Side-chain changes in a nanobody against a Halobacillus flavodoxin-like protein

The surface covered by the nanobody (VHH) lay on a flavodoxin-like domain-containing protein from Halobacillus. It combined exposed loops, an acidic helix and a largely hydrophobic patch between strand and helix. All structures and binding effects described here were computed, and none was measured.

Target sequence: MKTIIIYATKHGSTEKAVQLLKEQLASEVEIVNVKNVRGVDLEEYDHVILGGPIYMGRLHKKILAYVYNHLDTLLQKRVGLFICAGVEDLFVQEEELEEAFPYELYVHAVVKEVFGYEFDFRKLSAFEKMTLRARGIEGSVSKLSPPVIKQFAHTIEG

Starting nanobody: EVQLVESGGGLVQAGGSLGLSCSASGLPVSEVSMGWYRQAPGKQREFVARIWIDGGTKYADTVKGRFTISRDNAKNTVYLQMNSLKPEDTAVYYCSSELFIAIGYWGQGTLVTVSS

Modelled complex:
């Protein structure tokens, strides 16, 4: 069994989530940042996992573009979908997950989850820092959900 | 510092129309995703509408064709035009915003009551 994780990241926000996911997978895992996805042949993989951060209410544009460009191929694969998101309201999180991907792919995927979020405060813009400080957040945060990531891995492989 | 203030709620008869406004301060509505949610008594909060930076929109199936979200960047305000109102639309309506990494803000809500 061979798995590829194709991901996007902003400010490094998704890297740890992807590494935690790899640690839970029993298959041979390749991790590819979507900026470096040129030359990848999806036919080589049994499982395809796709995800990235939500930015301004939308999935990272590069991963969304990849999904649209390969939609027909992805609909023929066993697919897992994830987002990294910081909205705490569960109904908003679920809406963002469904919204993030083309509906056909969302329904097709065998597992789709919100992995939580993290960010390095030092890498944020002044505007981003200001909005977080208004929420009482003044430093780097890691609120990833390891139990969710573990269950995601079991589901895609089961 | 960041505030979202809803207005325009009130009592309206079924079949009628009502326009809601969400005035933002400390946050340019042109730089973020803005949305409307609602919560009826004894029910969970539910999605109503969203407008993204590029002007794209999405609506809940229960309001599609009846409600319109729009934005006026000069007034830093987001609107929800509600037409063909039904008693089931009775709820407190909340304006929302999302920033990078989806950390969001909520308004205090405005009550809409639709009488039969």
């Amino acid at each position: 069994m061979k798995t590829i994780i194709i991901y996007a990241t902003k400010h490094g926000s998704t890297e740890k989530a992807v590494q935690l996911l790899k640690e839970q997978l029993a298959s041979e895992v390749e991790i590819v940042n979507v900026k470096n996805v040129r030359g990848v042949d999806l036919e080589e993989y049994d499982h395809v996992i796709l995800g990235g951060p939500i930015y301004m209410g939308r999935l990272h544009k590069k991963i969304l573009a990849y999904v649209y460009n390969h939609l027909d191929t992805l609909l023929q694969k066993r697919v897992g979908l994830f987002i990294c998101a910081g909205v705490e309201d569960l109904f908003v999180q679920e809406e963002e997950l469904e919204e993030a991907f083309p509906y056909e792919l969302y329904v097709h995927a065998v597992v789709k989850e919100v992995f939580g979020y993290e960010f390095d405060f030092r890498k944020l813009s002044a505007f981003e820092k200001m909005t977080l400080r208004a929420r009482g957040i003044e430093g780097s945060v890691s609120k990833l959900s390891p139990p969710v990531i573990k269950q995601f891995a079991h589901t895609i492989e089961g | 510092e960041v505030q979202l203030v809803e207005s325009g709620g009130g009592l309206v008869q079924a079949g009628g129309s009502l326009g809601l406004s969400c005035s933002a301060s400390g946050l340019p509505v042109s730089e973020v995703s803005m949305g409307w949610y609602r919560q009826a008594p004894g029910k969970q909060r539910e999605f109503v509408a969203r407008i993204w930076i590029d002007g794209g929109t999405k609506y809940a199936d229960t309001v599609k064709g009846r409600f319109t979200i729009s934005r006026d960047n000069a007034k830093n305000t987001v609107y929800l035009q509600m037409n063909s109102l039904k008693p089931e639309d009775t709820a407190v309506y909340y304006c929302s915003s999302e920033l990078f990494i989806a950390i969001g803000y909520w308004g205090q809500g405005t009550l809409v009551t639709v009488s039969s």

Residues are numbered sequentially along each chain, without an antibody numbering scheme. At the start, the binder's CDR3 lay against target Tyr55, Val87, Tyr117 and Leu132, while CDR2 met the target loop from Met56 to Arg58. Binder Arg50 and Lys58 faced the acidic helix around target Glu95. Each trial was made on and compared with the reference, the best design up to that point. Changes always refer to binder positions.

Trial 1. Grafting E98R/F100P/A102L onto the reference left its predicted grip about the same. In CDR3, Arg98 turned a like-charge approach to target Glu96 into a salt bridge, Pro100 gained a backbone hydrogen bond with target Met56, and Leu102 reached target Tyr117 and Leu132. Backbone bonds to target Ile54 and Val87 were lost, possibly offsetting these gains. The changes were not kept.

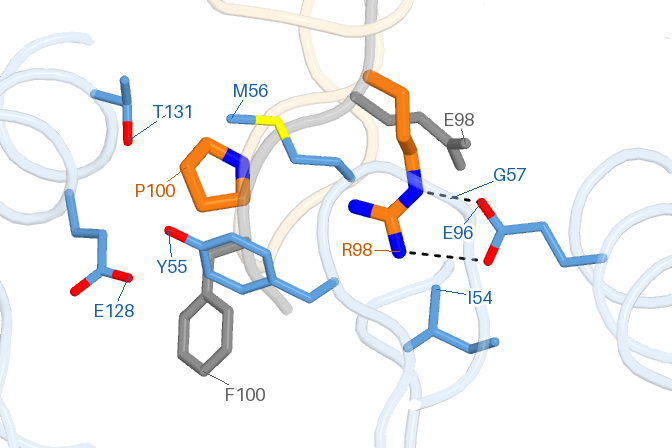
F100P and E98R near target Tyr55, Met56 and Glu96, with old side chains in gray, new ones in orange and target residues in blue. Here and below, any dashes link polar atoms that lie close in one sampled model; a bond that most other predictions lack is treated as absent in the text.

Trial 2. E31Y/G56D/G104N was likely a wash for predicted binding. Tyr31 in CDR1 reached target Phe127, and Asp56 in CDR2 paired with target Arg58. In CDR3, Asn104 gave up the glycine's backbone hydrogen bond to target Arg135 and only grazed the surface. The reference stayed as it was.

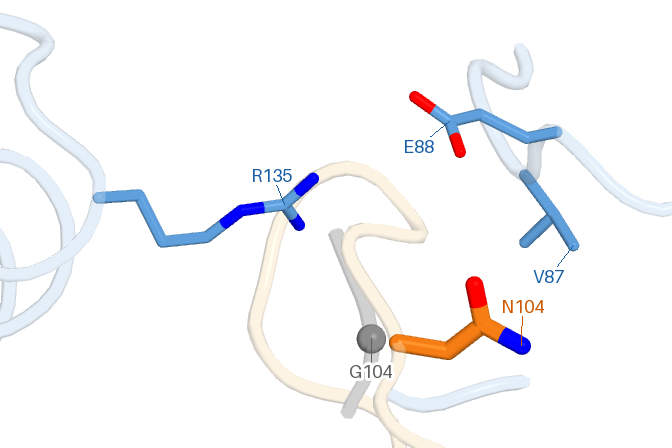
G104N beside target Val87, Glu88 and Arg135.

Trial 3. D54W/I101F/A102I was flagged for a large loss of predicted affinity and was discarded. The variant could not be placed reliably on the target, so its contacts were unknown. It removed the salt bridge from binder Asp54 to target Arg58 and enlarged neighbouring CDR3 residues that had lain against target Ile54. Either could have contributed.

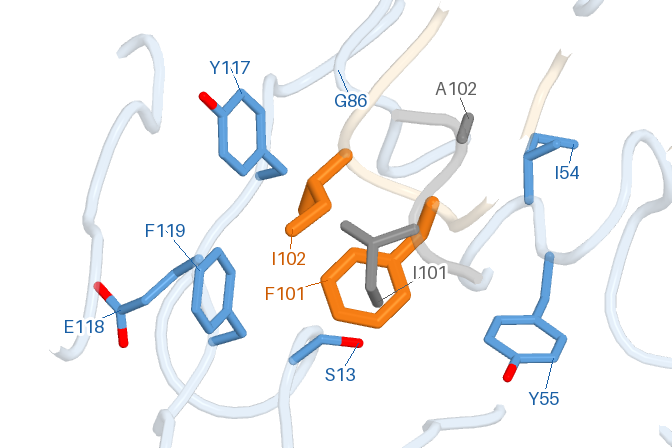
I101F and A102I with target Ile54, Tyr55, Tyr117 and Phe119.

Trial 4. With I53W/F100P/I101F present, the modelled hold tightened, and this variant became the reference. Trp53 in CDR2 stayed against target Met56, and Pro100 fitted among target Tyr55, Met56, Phe127, Glu128 and Thr131. Phe101 lost the isoleucine's backbone bonds but reached target His11, Tyr55, Phe119 and Leu124, surroundings well suited to an aromatic ring. I101F alone was therefore unlikely to explain trial 3.

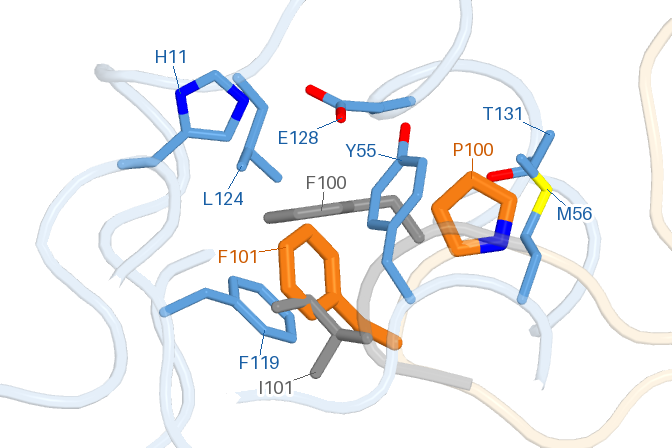
I101F and F100P among target His11, Tyr55, Met56, Phe119 and Leu124.

Trial 5. Given W52Y/G56D, binding was expected to improve, and both CDR2 changes were carried forward. Tyr52 still lay against target Gly57 and Arg58, although the tryptophan's hydrogen bond to the target Met56 backbone disappeared. Asp56 formed salt bridges with target Arg58 and Lys61, which the glycine could not. G56D had brought no net gain in trial 2, so its share of the credit was uncertain.

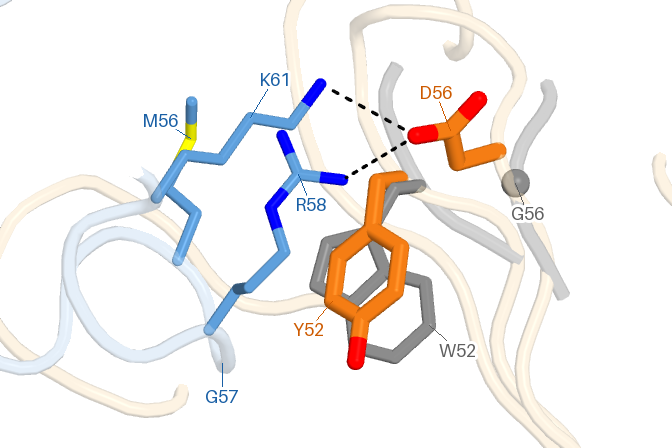
W52Y and G56D beside target Gly57, Arg58 and Lys61.

Trial 6. Adding E31L/A102L/G104N improved the predicted grip and gave a new reference. Leu31 offered target Phe127 a nonpolar partner in place of a glutamate. Ala102 had only skimmed the surface, whereas Leu102 settled against target Gly86, Tyr117 and Leu132 and made a backbone hydrogen bond with target Glu88. Asn104 picked up target Val87. Better filling of the hydrophobic patch was a plausible cause, though no change was tested alone.

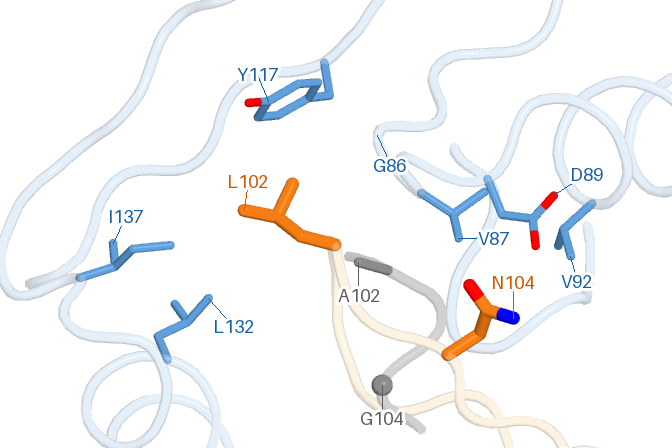
A102L and G104N near target Gly86, Val87, Tyr117 and Leu132.

Trial 7. V32T/D56P/E98R/L99V was likely an improvement in predicted binding, and the whole set entered the reference. Arg98 replaced a glutamate that had sat uncomfortably near target Glu96, forming a salt bridge with it while touching target Met56 and Val87. Thr32 kept contact with target Phe127, and Val99 with target Thr131. Pro56 surrendered the salt bridges to target Arg58 and Lys61, which were evidently dispensable here. The charge reversal offered the clearest rationale, although it had not sufficed in trial 1.

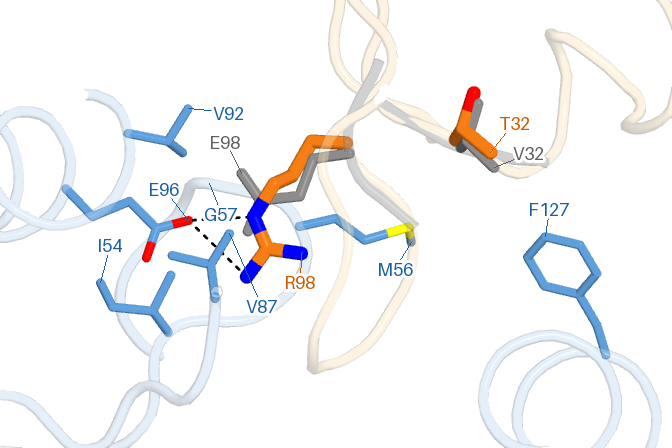
E98R and V32T with target Met56, Val87, Glu96 and Phe127.

Trial 8. R98Y/F101Q drew a flag for a steep drop in predicted affinity and was set aside. Tyr98 touched target Met56 and Gly57 but lacked the salt bridge to target Glu96. Gln101 hydrogen-bonded to target Glu128, yet lost the backbone bond to target Val87 and put a polar amide against target Phe119, Leu124 and Leu132. The new bond probably could not repay those costs.

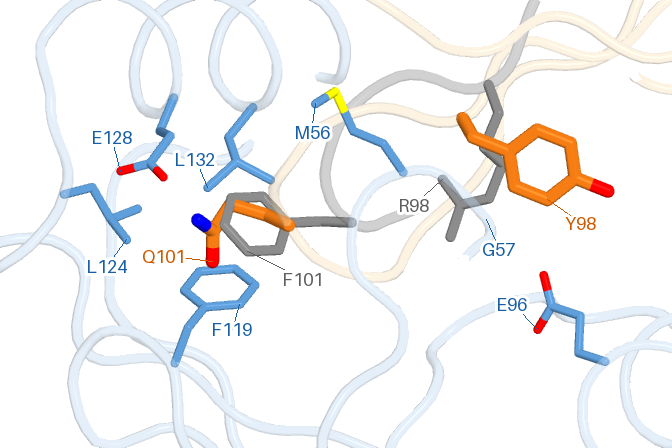
F101Q and R98Y near target Met56, Glu96, Phe119 and Glu128.

Trial 9. With P28L/V99W/L102A/N104R in place, the modelled hold loosened greatly, and the reference was retained. No dependable complex emerged. Ala102 withdrew the side chain that had reached target Tyr117 and Leu132, and Trp99 added considerable bulk where valine had met target Thr131. The effects of altering binder Pro28, by target Phe127, and binder Asn104, by target Val92, could not be separated from these.

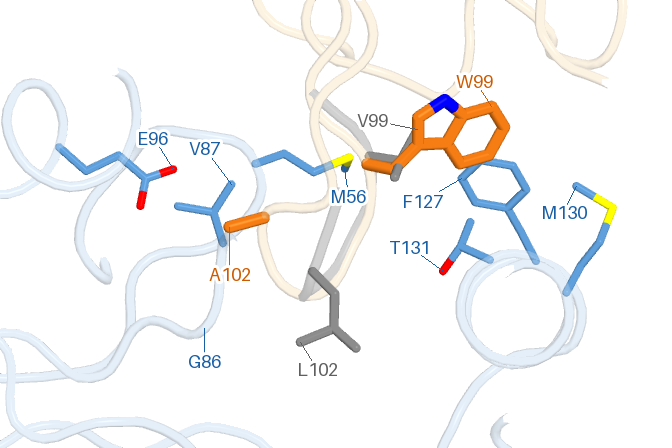
L102A and V99W, with the variant laid onto the earlier design's pose, near target Gly86, Val87, Phe127 and Thr131.

Trial 10. Given W53D/L102G/N104G, far weaker binding was expected, and the changes were dropped. The binder shifted on the target. Asp53 paired with target Arg58 but lost the tryptophan's contact with target Tyr55 and Met56. Gly102 made backbone bonds with target Ile54 and Val87, as did Gly104 with target Arg135. These polar links apparently did not replace the lost side-chain packing, and the glycines may also have made CDR3 more flexible.

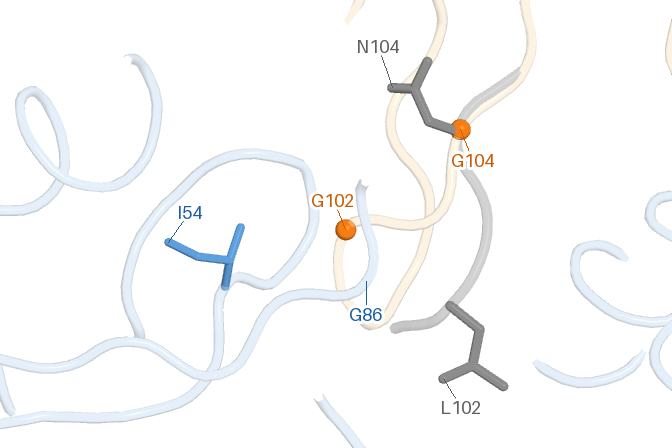
L102G and N104G near target Ile54 and Gly86, with the old binder laid onto the new pose.

Trial 11. Introducing L31F/Y52V sharply loosened the predicted grip, and neither change was kept. The binding position was too uncertain to interpret. Valine may have been too short to cover target Arg58 as Tyr52 had. Phe31 added bulk beside target Phe127, although a tyrosine there had been tolerated in trial 2.

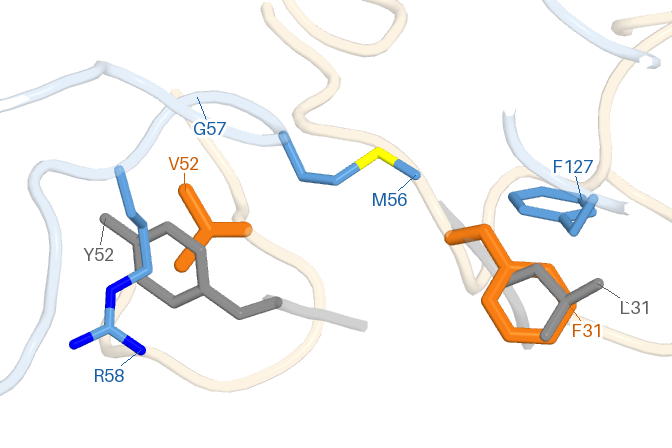
L31F and Y52V with target Met56, Gly57, Arg58 and Phe127.

Trial 12. L31M/W53Y/R98Y/F101I was likely a major setback for predicted binding and was not adopted. Met31 still met target Phe127, and Tyr53 met target Tyr55 and Met56 but no longer Arg58. Tyr98 again forfeited the salt bridge to target Glu96. Ile101 retained target Phe119 and Leu124 but lost target Glu128, Leu132 and the backbone bond to Val87, suggesting that hydrophobicity alone did not reproduce the ring's fit.

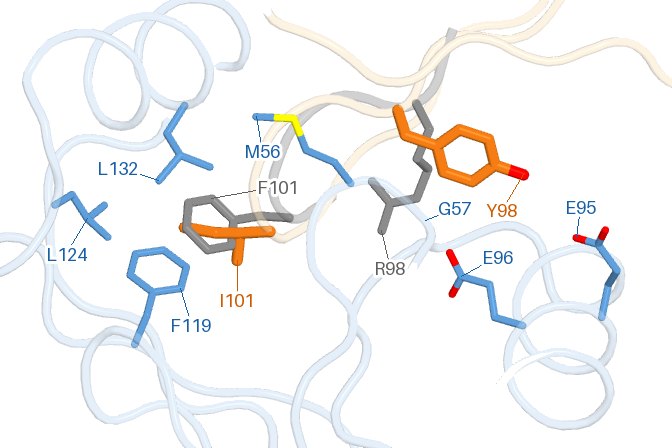
F101I and R98Y near target Met56, Glu96, Phe119 and Leu132.

Trial 13. R50N/K58N/Y105W was flagged for a large predicted affinity loss, leaving the reference unchanged. Arg50 in CDR2 had formed salt bridges with target Glu95 and Glu99, whereas Asn50 made no lasting contact. Asn58 hydrogen-bonded to target Glu99, and Trp105 in CDR3 found new contact with target Ala134 and Arg135. Removing positive charge opposite the acidic helix probably outweighed these additions.

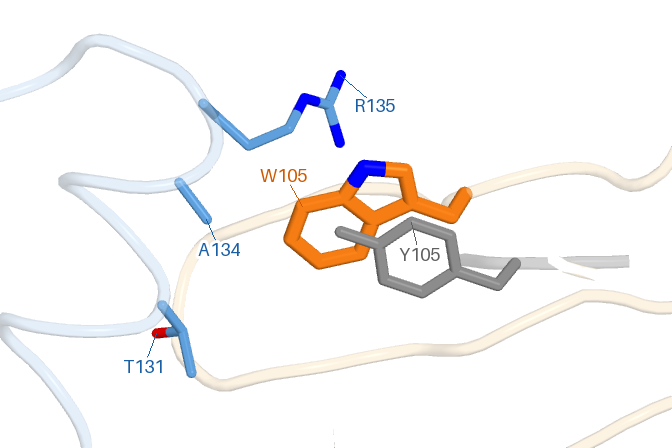
Y105W beside target Thr131, Ala134 and Arg135.

Trial 14. Once D54N/F101L/L102Y was present, the computed hold weakened severely, and the variant was rejected. It had no trustworthy bound position. The changes neutralized the partner of target Arg58 and reshaped the CDR3 residues that had covered target Tyr117, Phe119 and Leu132, so no single cause could be assigned.

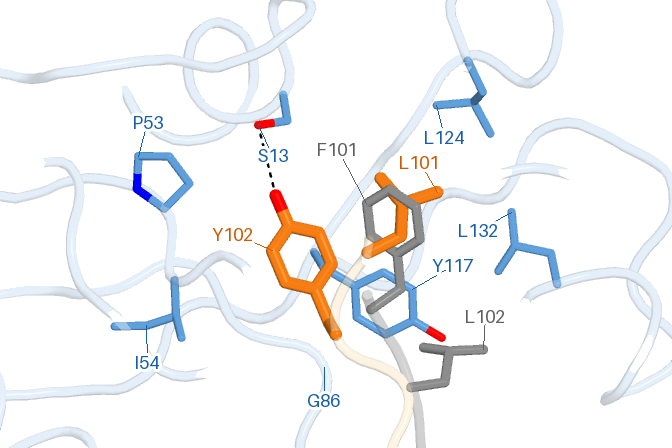
L102Y and F101L with target Ile54, Tyr117, Leu124 and Leu132.

Trial 15. Given K58F/V99I/L102M, much diminished binding was expected, and the reference stood. Phe58 scarcely reached target Glu99, against which the lysine had rested, while Ile99 kept contact with target Thr131. Met102 only brushed target Ala85 and Gly86, losing leucine's contacts with target Tyr117, Leu132 and Arg135 and its backbone bond to Glu88. Leucine's branched shape may have mattered as much as its hydrophobicity.

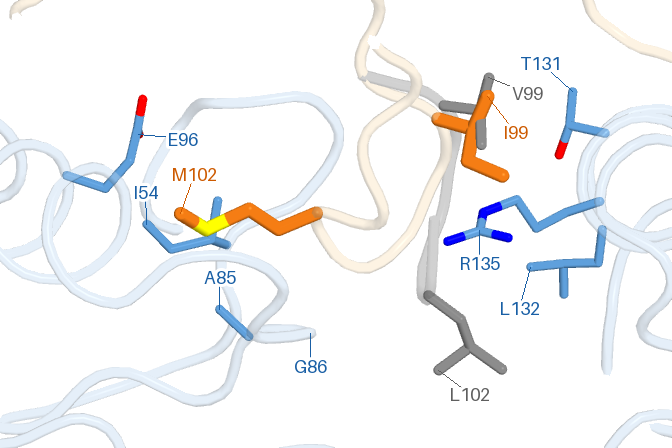
L102M and V99I near target Ala85, Gly86, Thr131 and Leu132, with the old binder laid onto the new pose.

Trial 16. Grafting R50H/Y52Q/R98Y onto the reference greatly weakened its predicted grip, and the set was discarded. No convincing complex was obtained. The variant lacked the arginines that had paired with target Glu95, Glu96 and Glu99, as well as the ring against target Arg58. Lost charge complementarity would be consistent with trials 8, 12 and 13.

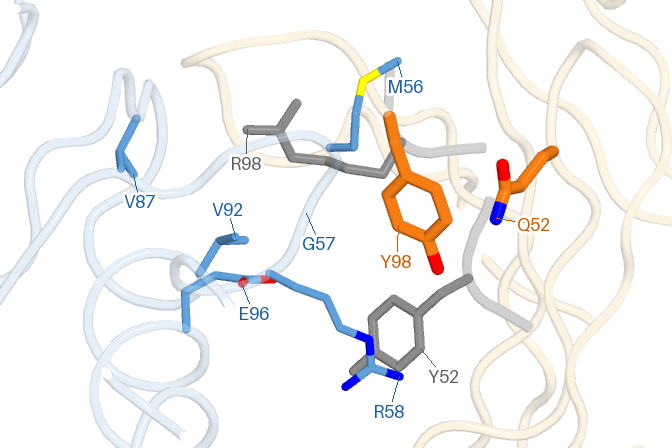
R98Y and Y52Q with target Met56, Arg58 and Glu96.

Trial 17. S33L/W53Y/L102Y was likely a substantial setback for modelled binding and was not carried forward. Leu33 in CDR1 still touched target Met56 but could not make the serine's hydrogen bond to its backbone. Tyr53 lost target Tyr55 and Arg58. Tyr102 hydrogen-bonded to the backbone of target Ile54 and Cys84 but abandoned target Glu88, Leu132 and Arg135, perhaps because the larger ring needed a different orientation.

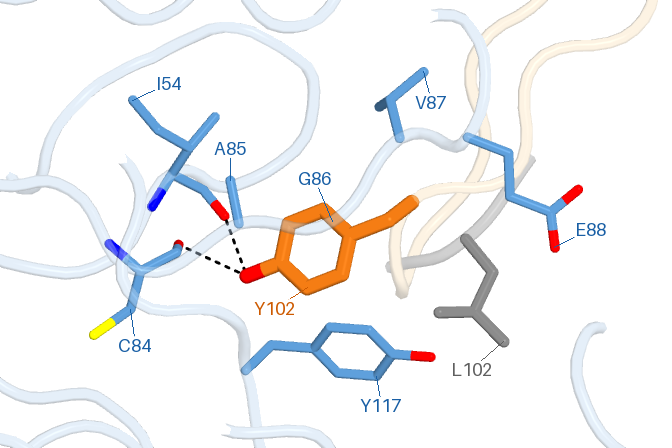
L102Y among target Ile54, Cys84, Gly86 and Tyr117.

Trial 18. Y52F/F101L/N104G raised a flag for a large fall in predicted affinity and was not kept. Phe52 preserved contact with target Arg58, and Gly104 traded target Val92 for a backbone bond to target Arg135. Leu101 touched target Tyr55, Phe119 and Leu124 but lost target Glu128, Leu132 and the backbone bond to Val87. This resembled trial 12 and suggested a preference for phenylalanine, without isolating it.

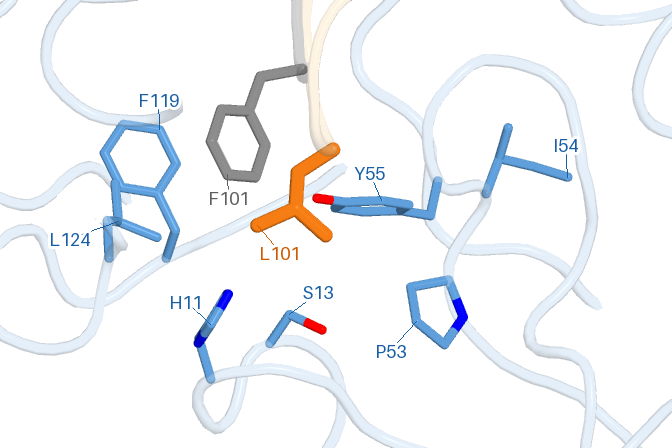
F101L near target Tyr55, Phe119 and Leu124.

The best design overall came from trial 7 and combined the changes kept in trials 4 to 7. It was predicted to bind far better than the starting nanobody, with a confidently modelled interface.

Final nanobody: EVQLVESGGGLVQAGGSLGLSCSASGLPVSLTSMGWYRQAPGKQREFVARIYWDGPTKYADTVKGRFTISRDNAKNTVYLQMNSLKPEDTAVYYCSSRVPFLINYWGQGTLVTVSS

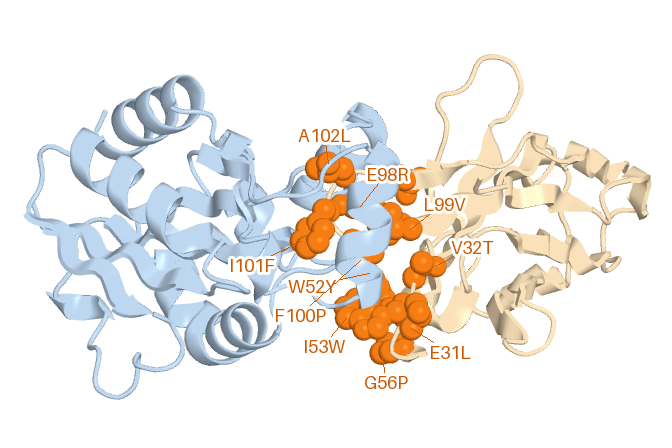
The whole final complex, with the target in pale blue, the binder in pale orange and side chains that differ from the start as orange spheres.

Because changes always came in groups, preferences at individual positions remained inferences. The predictions favored a closely fitted hydrophobic CDR3: a compact Pro100 among target Tyr55, Met56 and Phe127, an aromatic Phe101 against target Phe119, Leu124 and Leu132, and a branched Leu102 against target Tyr117 and Leu132. Backbone hydrogen bonds to target Val87 and Glu88 accompanied this packing.

Around that core, the predictions favored positive charge facing the acidic helix, with binder Arg98 at target Glu96, Arg50 at target Glu95 and Glu99, and Lys58 alongside. The target loop from Tyr55 to Arg58 suited aromatic cover from binder Tyr52 and Trp53, a small hydrogen-bonding Ser33 and an acidic Asp54. Binder Pro28, Leu31 and Thr32 covered target Phe127, while framework Tyr37 and Trp106 covered target Phe91.

On these predictions, a design should avoid replacing the arginines with neutral residues, removing the ring at binder position 101, or substituting smaller, bulkier or unbranched residues for Leu102. New polar contacts bought at the expense of this hydrophobic fit were not favored.